The target was a bacterial helix-turn-helix domain-containing protein: MHNPLLTTKQAAQILGVSIAFLERDRWAGARVPFVKIGSRAVRYRHSDLLAYIESCTHYSTSEY

The starting binder was an antibody Fv: VH: EVQLLESGGGLVQPGGSLRLSCAASGFTLSSYEMSWVRQAPGKGLELVSDIIPAVLGSATYYSDSVKDRFTISRDDSKNTLYLQMNSLRAEDTAVYYCTVFQKSAFAYWGQGTLVTVSS VL: DIQLTQSPSSLSASVGDRVTITCRASQSLYYEGDNWLHWYQQKPGKAPKLLIYRASNLESGVPSRFSGSGSGTDFTLTISSLQPEDFATYYCQHSLSSPMTFGGGTKVEIK

Predicted structure:
Amino acid sequence: MHNPLLTTKQAAQILGVSIAFLERDRWAGARVPFVKIGSRAVRYRHSDLLAYIESCTHYSTSEY
Amino acid sequence: EVQLLESGGGLVQPGGSLRLSCAASGFTLSSYEMSWVRQAPGKGLELVSDIIPAVLGSATYYSDSVKDRFTISRDDSKNTLYLQMNSLRAEDTAVYYCTVFQKSAFAYWGQGTLVTVSS
Amino acid sequence: DIQLTQSPSSLSASVGDRVTITCRASQSLYYEGDNWLHWYQQKPGKAPKLLIYRASNLESGVPSRFSGSGSGTDFTLTISSLQPEDFATYYCQHSLSSPMTFGGGTKVEIK
């Protein structure tokens, strides 16, 4: 319903990582998608963070 | 309460190997960026390696001084972080700390384990 | 790589003194409204302990005599009235980018 643009600080908190990791990731092909606003601002879509978490999630089909 | 306890240090000859362990309690280790930081005797602090949360693919970072010789890993079932150190050199002699990244910084530290690389 | 230069490298002080330690970064650490510079205390034989995060935020359990200030490239750790338990080595560290690096340290010794 709501899909705010997040700062690097906010994205790092959600993902449990440092902003140094996100900065490195942006240079290494941006496994976590980001948005540039103008020439200097970086933002993250909340939905893209959730999608990235889902893409890294390994589901188990083990029985109970 | 957050606790980190390193082990596995000792005396080793150049070219040798050691595996350090860091047992975590009070939090789920795999949910946070974890790091190894070392301090050579009488010297400052140096980030050696880090690993990001498991849900994010466990990507790793290594300083240039240890790249291709050291491997960071974790065992989620034991809530334990590891540092496999191969091809050890005299300049690797240091106290090795494990630490967890929270509150924008290295918020909690273990007490360290000493690695001495000497003939 | 961002280099952090601390000064002085060591100092001698008496209990009750006001102590000021500086950290200068080779690049600005200001980003998204915060300065990504942190301060740690390390006593002999012990691990570092976080004192201040993002330049001026006091970590829980740290005495209020510790304060951090500065922005951009120039940062200061201040101890308003030095206590016996404050004799230690102090490190700054940045988390803005990889590699995260530490300053060379400032040893505070008893006079």
């Amino acid at each position: 319903m709501h899909n705010p643009l997040l700062t690097t600080k906010q994205a790092a908190q959600i993902l449990g990582v440092s902003i140094a990791f996100l900065e490195r990731d942006r240079w290494a092909g941006a496994r976590v998608p980001f948005v540039k606003i103008g020439s200097r601002a970086v933002r993250y879509r909340h939905s893209d963070l959730l999608a990235y978490i889902e893409s890294c999630t390994h589901y188990s089909t083990s029985e109970y | 309460e957050v606790q980190l306890l390193e082990s596995g240090g000792g005396l080793v000859q150049p070219g040798g190997s050691l595996r350090l362990s860091c047992a975590a309690s009070g939090f789920t280790l795999s949910s946070y960026e974890m790091s190894w930081v070392r301090q050579a005797p009488g010297k400052g602090l140096e980030l050696v390696s880090d690993i990001i949360p498991a849900v994010l693919g466990s990507a790793t970072y290594y300083s240039d001084s240890v790249k291709d010789r050291f491997t960071i890993s974790r065992d989620d079932s034991k809530n334990t972080l590891y540092l496999q150190m191969n091809s050890l050199r005299a300049e690797d002699t240091a106290v090795y700390y494990c630490t967890v990244f929270q509150k924008s910084a290295f918020a909690y530290w273990g007490q360290g384990t000493l690695v001495t690389v000497s003939s | 790589d961002i280099q952090l230069t601390q000064s002085p490298s060591s100092l001698s002080a008496s209990v009750g003194d006001r102590v000021t330690i500086t950290c200068r970064a080779s690049q600005s650490l200001y980003y998204e409204g915060d300065n990504w510079l942190h301060w740690y205390q390390q006593k002999p034989g012990k691990a570092p302990k976080l004192l201040i995060y993002r330049a001026s935020n006091l970590e829980s359990g740290v005495p209020s005599r510790f304060s951090g200030s500065g922005s951009g490239t120039d940062f200061t750790l201040t101890i308003s009235s030095l206590q016996p338990e404050d004799f230690a080595t102090y490190y700054c560290q940045h988390s803005l980018s990889s590699p995260m690096t530490f300053g060379g340290g400032t040893k505070v010794e008893i006079k």

Residues are numbered sequentially along each chain; antibody residues are marked VH or VL, and the others belong to the target. Every structure here was modelled, and each effect on binding comes from a calculation rather than an experiment.

The site centred on the stretch from Thr7 to Arg24. At one end, VL Tyr31 and VL Glu32 hydrogen-bonded to Thr8, and VL Asp34 formed a salt bridge with Lys9. In the middle, VH Glu33 hydrogen-bonded to the Ser18 loop, while VH Ile52 lay against Val17 and Phe21. Arg24 paired with VH Asp50, and CDR-H2 reached across to the helix bearing Tyr52.

The first trial, VL E32S, was predicted to be very harmful. The CDR-L1 glutamate had rested against Thr7 and Thr8, hydrogen-bonding to the Thr8 side chain and the backbone of Thr8 and Lys9. With serine, no reliable binding arrangement emerged. Exposed backbone amides near the start of a helix suit a carboxylate, and serine probably lacked both the reach and the charge to substitute.

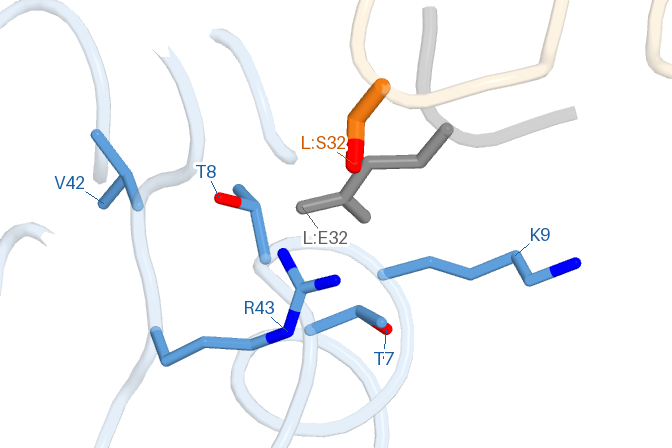
VL E32S is shown with Thr7, Thr8, Lys9, Val42 and Arg43, with the old side chain gray, the new one orange and target residues blue. Each close-up shows one of several predicted models, with close polar atoms joined by dashes; the discussion ignores those that don't recur across predictions.

The combination VH Y32R/L56D with VL S95Q was predicted to be helpful and became the running best. VH Asp56 exchanged the leucine's contacts with Leu15 and Tyr52 for a salt bridge to Arg31. In CDR-L3, where serine had only grazed the target, VL Gln95 settled against Ser18 and Ile19 and hydrogen-bonded to the backbone of Ile19 and Ala20. VH Arg32 remained peripheral. The antibody also shifted, and VH Pro53 took over the backbone hydrogen bond to Tyr52. The new polar contacts plausibly helped, but no single change could be credited.

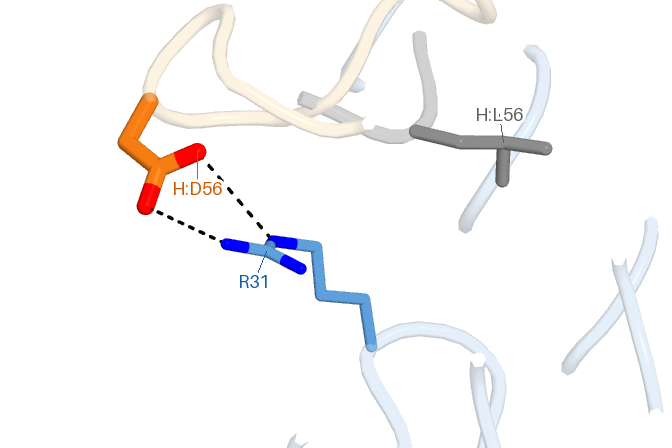
VH L56D is shown with Arg31, with the old binder laid onto the new pose.

VL D34N was predicted to be severely harmful. Asparagine is nearly the shape of aspartate but is neutral, so it could not preserve the salt bridge to Lys9, and the complex could no longer be modelled with confidence. The charge may have mattered especially because VL Arg54 placed another positive group near that lysine.

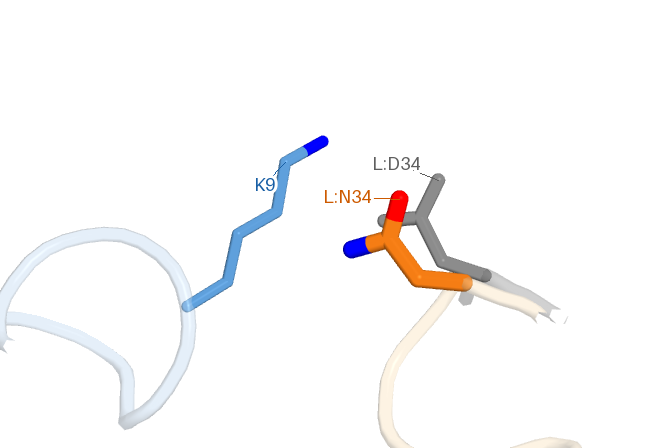
VL D34N is shown with Lys9, with the variant laid onto the earlier design's pose.

VH A59G was predicted to be harmless, though it brought no gain and was not kept. The CDR-H2 alanine had brushed Phe21 and Arg31, and glycine made similarly faint contact with Arg24. The methyl group apparently contributed little.

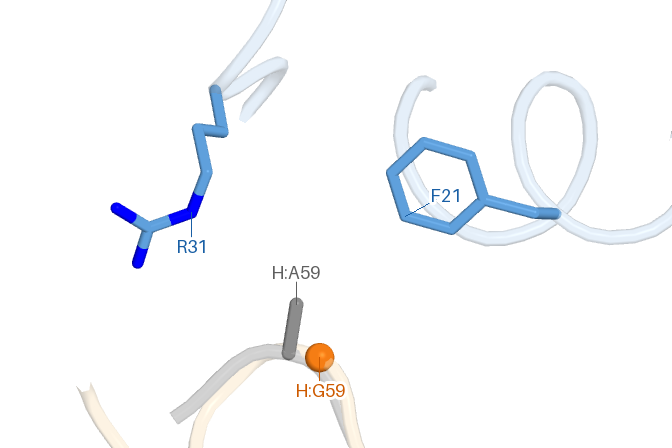
VH A59G is shown with Phe21 and Arg31.

Together, VH S30Y and VL R54Q/Q95H were predicted to be harmful. VH Tyr30 gained contacts with Cys56, Thr57 and Ser60, and VL Gln54 removed the like charge beside Lys9. However, VL His95 hydrogen-bonded to Ser18 in place of the glutamine's backbone bonds, and VL Met100 lost contact with Ser18 and Ala20. Losses at the centre may have outweighed gains at the rim, although the changes were not separated.

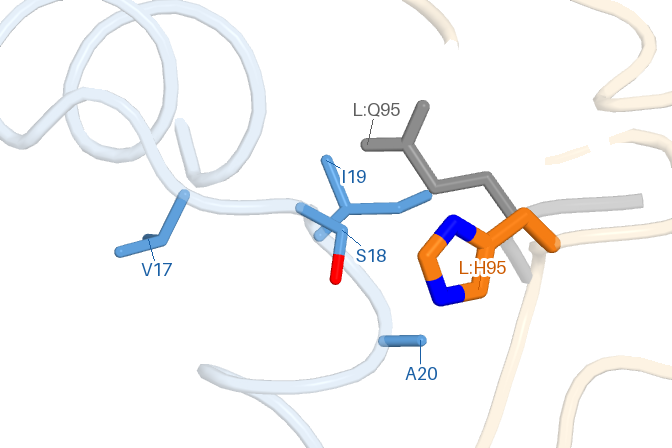
VL Q95H is shown with Val17, Ser18, Ile19 and Ala20.

The trial of VL W36P/L96K/S98L gave a design in which the changes were predicted to be highly harmful. The framework residue VL Trp36 had covered Lys9 and Ile19, VL Ser98 had hydrogen-bonded to Arg24, and VL Leu96 had been only lightly engaged. No dependable model of the complex remained. Replacing a broad aromatic surface with backbone-constraining proline was one possible cause among several.

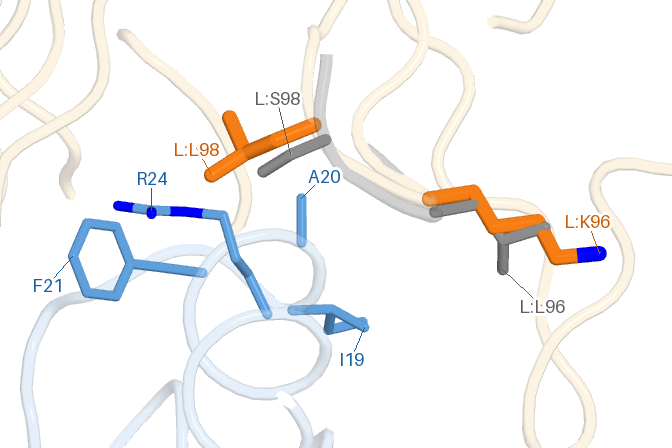
VL S98L and L96K are shown with Ile19, Ala20, Phe21 and Arg24.

VH S58G combined with VL D34G/S97R was predicted to be very harmful, leaving the antibody's placement uncertain. Both serines had been marginal, VH Ser58 near Arg31 and VL Ser97 near Ala20 and Glu23. Glycine at VL 34 removed the partner of Lys9, which by analogy with D34N could have been enough, whatever the other changes did.

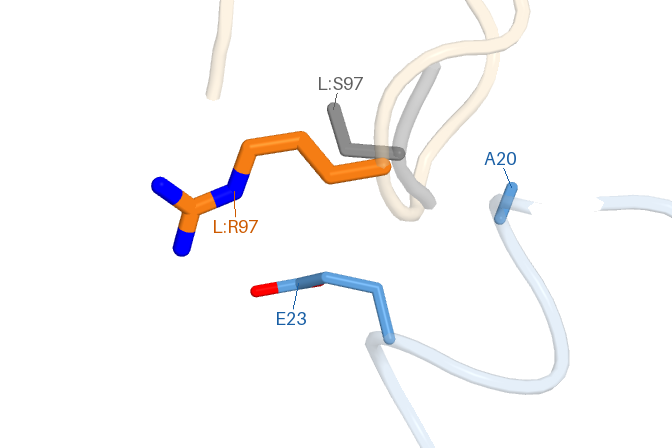
VL S97R is shown with Ala20 and Glu23.

For VH I52V with VL Y31T/Q95W, the predicted effect was strongly harmful, and no credible docked structure was obtained. The changes shortened the side chain facing Val17 and Phe21, removed the tyrosine bonded to Thr8, and put a bulky indole where glutamine had met the Ile19 backbone. This trial alone could not apportion the damage.

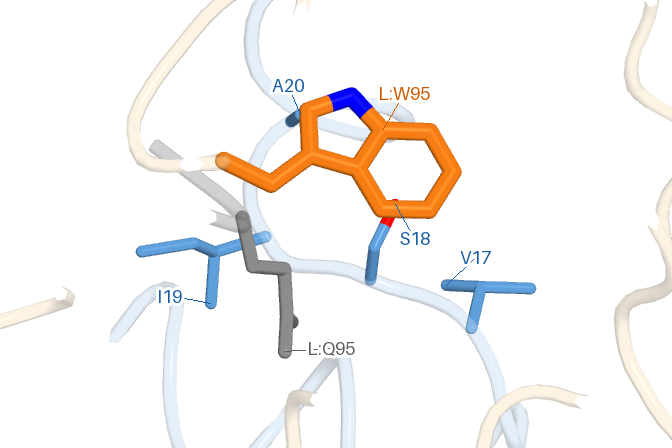
VL Q95W is shown with Val17, Ser18, Ile19 and Ala20.

VL M100Y was predicted to be harmful. The CDR-L3 methionine had fitted against Ser18 and Ala20, whereas tyrosine found no consistent contact, and nearby VL Gln95 lost its hold on Ile19. A flexible side chain seemed to suit this spot better than a rigid ring.

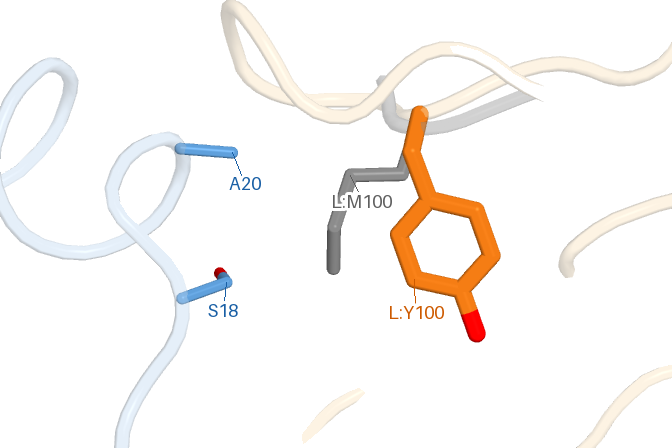
VL M100Y is shown with Ser18 and Ala20.

A very harmful effect was predicted for VH D50W. The CDR-H2 aspartate had formed a salt bridge with Arg24, and with tryptophan the model gave no trustworthy binding mode. Lost charge, added bulk or both could have been responsible.

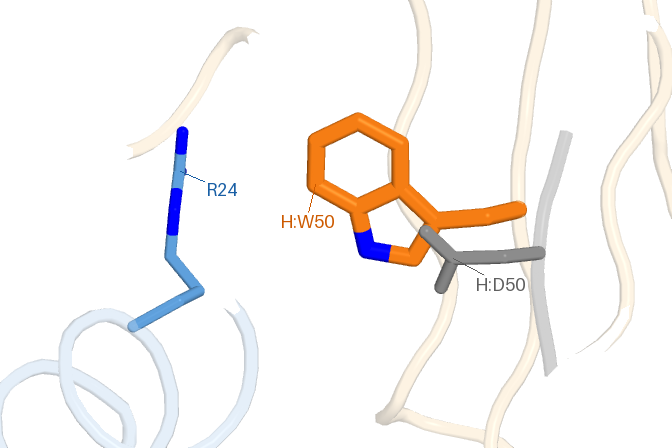
VH D50W is shown with Arg24.

VL D34Y was predicted to be harmful. Tyrosine still lay against Lys9, but the salt bridge was gone. Contact between the ring and the lysine may explain why it fared less badly than asparagine, yet every replacement tried here pointed to a preference for negative charge.

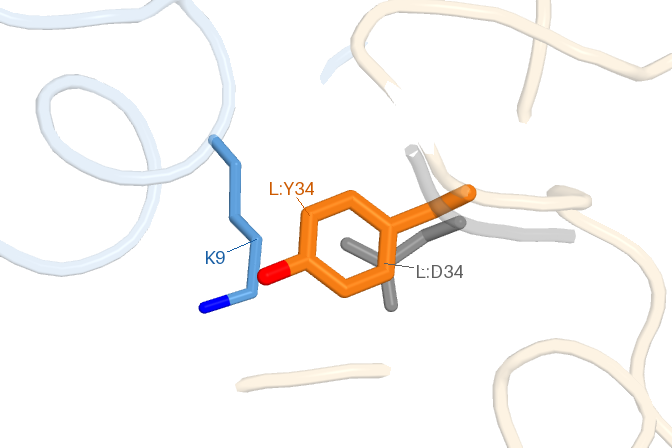
VL D34Y is shown with Lys9.

On its own, VH I52V was predicted to be helpful, and it joined the running best. Isoleucine had contacted Val17 and Phe21; valine, one carbon smaller, retained Phe21. The contacts did not explain the gain, though slight crowding may have been relieved. The result suggested that the earlier failure of VH I52V with VL Y31T/Q95W arose from the VL changes.

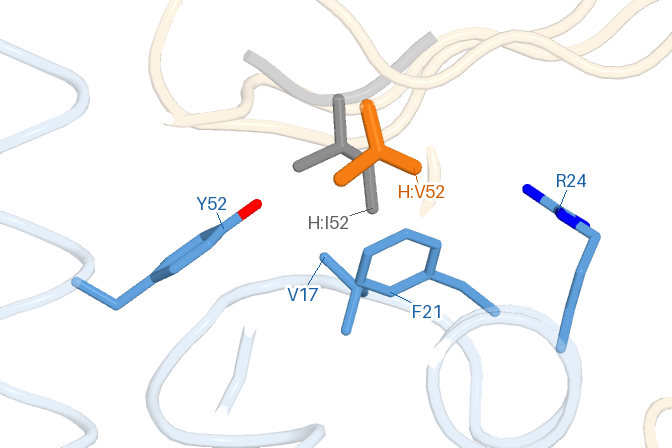
VH I52V is shown with Val17, Phe21, Arg24 and Tyr52.

VL S98L, now tried alone, was predicted to be harmful. Leucine traded the serine's hydrogen bond to Arg24 for nonpolar contact with Ala20 and Arg24. Despite some new VH contacts, the VH Asp50 salt bridge disappeared, as did the grip of VL Gln95 on Ile19. The larger side chain probably disturbed the polar network around the arginine.

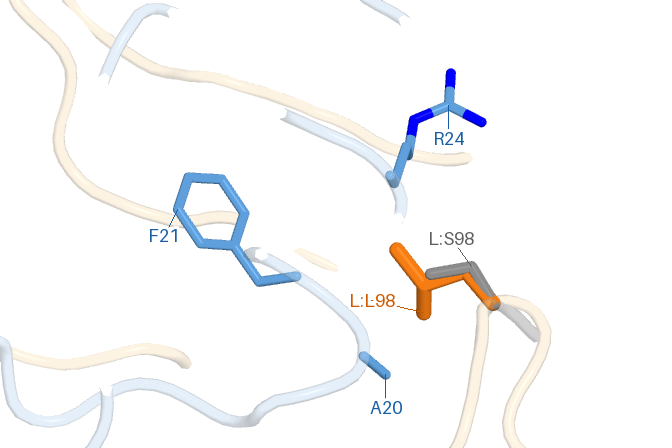
VL S98L is shown with Ala20, Phe21 and Arg24.

The prediction for VH E33F was severely harmful. This CDR-H1 glutamate had touched Val17 and hydrogen-bonded to both the backbone and side chain of Ser18. Phenylalanine cannot supply those bonds, and the modelled complex became unreliable. Covering the loop's polar groups without satisfying them would be expected to be costly.

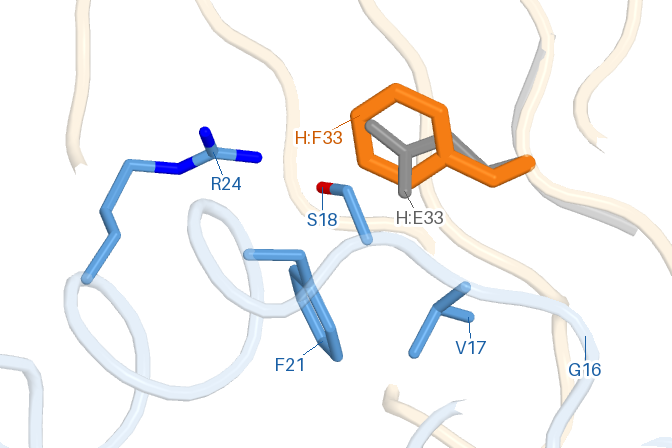
VH E33F is shown with Gly16, Val17, Ser18, Phe21 and Arg24, with the variant laid onto the earlier design's pose.

VH R32Q/F101N with VL S98E was predicted to be harmful. VL Glu98 formed a salt bridge with Arg24, but the one from VH Asp50 was lost, so the arginine merely switched partners. In CDR-H3, VH Asn101 only skimmed the loop where phenylalanine had pressed against Val17 and Ser18, while VH Gln32 stayed marginal. Blame could not be assigned, but both larger residues tried at VL 98 had now accompanied the loss of the VH Asp50 pairing.

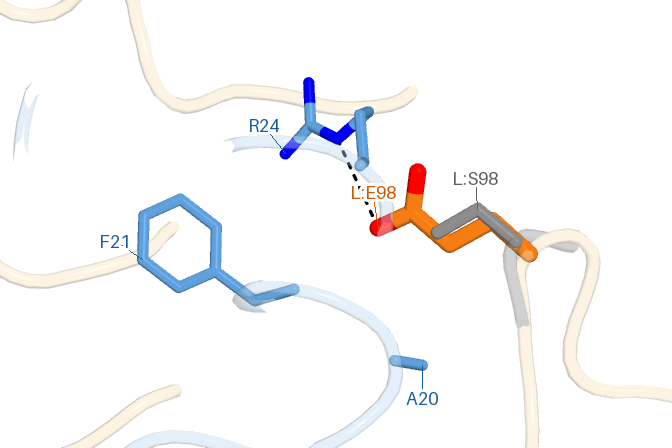
VL S98E is shown with Ala20, Phe21 and Arg24.

VH V55R was predicted to be harmless, with no real advantage, and the running best stood. Valine had lain loosely beside Ser55, Cys56 and Tyr59. Arginine made firmer contact with Ser55 but formed no salt bridge, consistent with a tolerant position at the edge of the site.

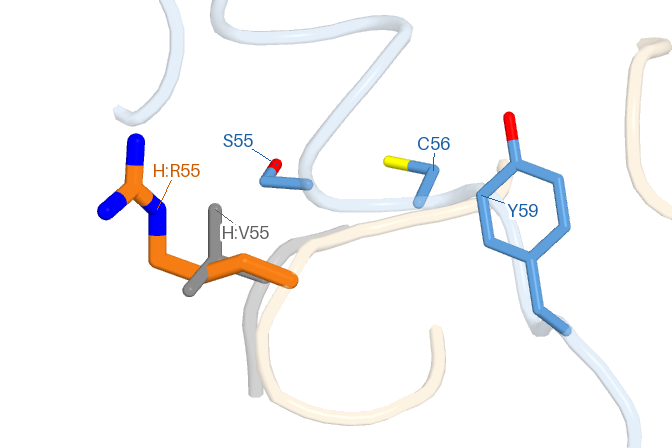
VH V55R is shown with Ser55, Cys56 and Tyr59.

VL L96P was predicted to be very harmful. Neither leucine nor proline made much contact with the target, but the backbone hydrogen bond between neighbouring VL Gln95 and Ala20 was lost, along with the contact of VH Pro53 with Cys56. New hydrogen bonds to Glu23 and Arg26 did not compensate. Proline probably reshaped CDR-L3, illustrating how a residue can matter through the backbone it supports.

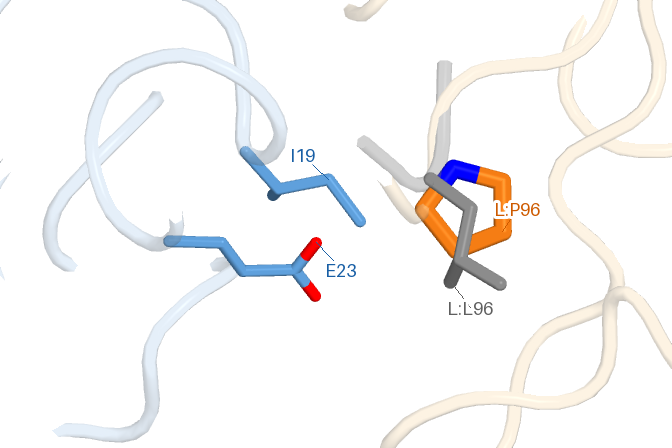
VL L96P is shown with Ile19 and Glu23.

The changes VH S31L and VL Y31Q/S97I were jointly predicted to be harmful. VH Leu31 reached Thr57 and VL Ile97 leaned on Glu23, where the serines had contributed little. VL Gln31, however, lost the tyrosine's hydrogen bond and close fit with Thr8. That loss was a plausible cause, though it was never tested alone.

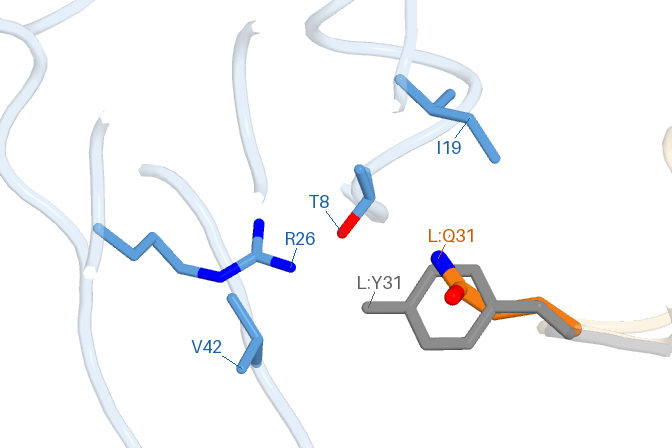
VL Y31Q is shown with Thr8, Ile19, Arg26 and Val42.

The best design overall carried VH Y32R/I52V/L56D and VL S95Q: VH: EVQLLESGGGLVQPGGSLRLSCAASGFTLSSREMSWVRQAPGKGLELVSDIVPAVDGSATYYSDSVKDRFTISRDDSKNTLYLQMNSLRAEDTAVYYCTVFQKSAFAYWGQGTLVTVSS VL: DIQLTQSPSSLSASVGDRVTITCRASQSLYYEGDNWLHWYQQKPGKAPKLLIYRASNLESGVPSRFSGSGSGTDFTLTISSLQPEDFATYYCQHQLSSPMTFGGGTKVEIK

It was predicted to bind far better than the starting antibody, with moderate confidence in the modelled interface. The salt bridge from VH Asp56 to Arg31 was not among its final contacts, so that pairing remained doubtful.

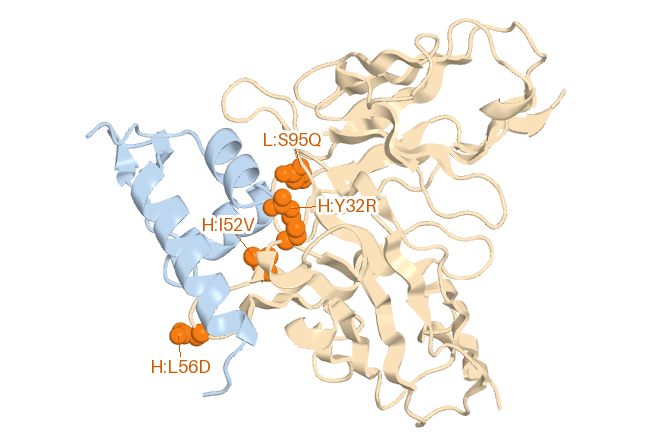
The whole final complex is shown with the target pale blue, the binder pale orange and the side chains that differ from the start as orange spheres.

Taken together, the predictions favored a binder with acidic side chains at specific points: VL Glu32 against Thr8 and the adjacent backbone, VL Asp34 opposite Lys9, VH Glu33 at Ser18 and VH Asp50 opposite Arg24. Around these, they favored a small hydrophobic valine at VH 52 against Phe21, a flexible methionine at VL 100 over Ser18 and Ala20, and a small hydrogen-bonding serine at VL 98 beside Arg24. Combined changes gave less direct support for glutamine at VL 95 along the Ile19 and Ala20 backbone, and for the aromatic residues VL Tyr31, VL Trp36 and VH Phe101.

The predictions argued against neutralizing those four acids, placing new rings at the centre of the site, enlarging VL 98 or introducing proline at VL 96. VH 55 and VH 59 tolerated the changes tried, but added contacts at the rim never made up for disrupting the polar contacts between Thr8 and Arg24.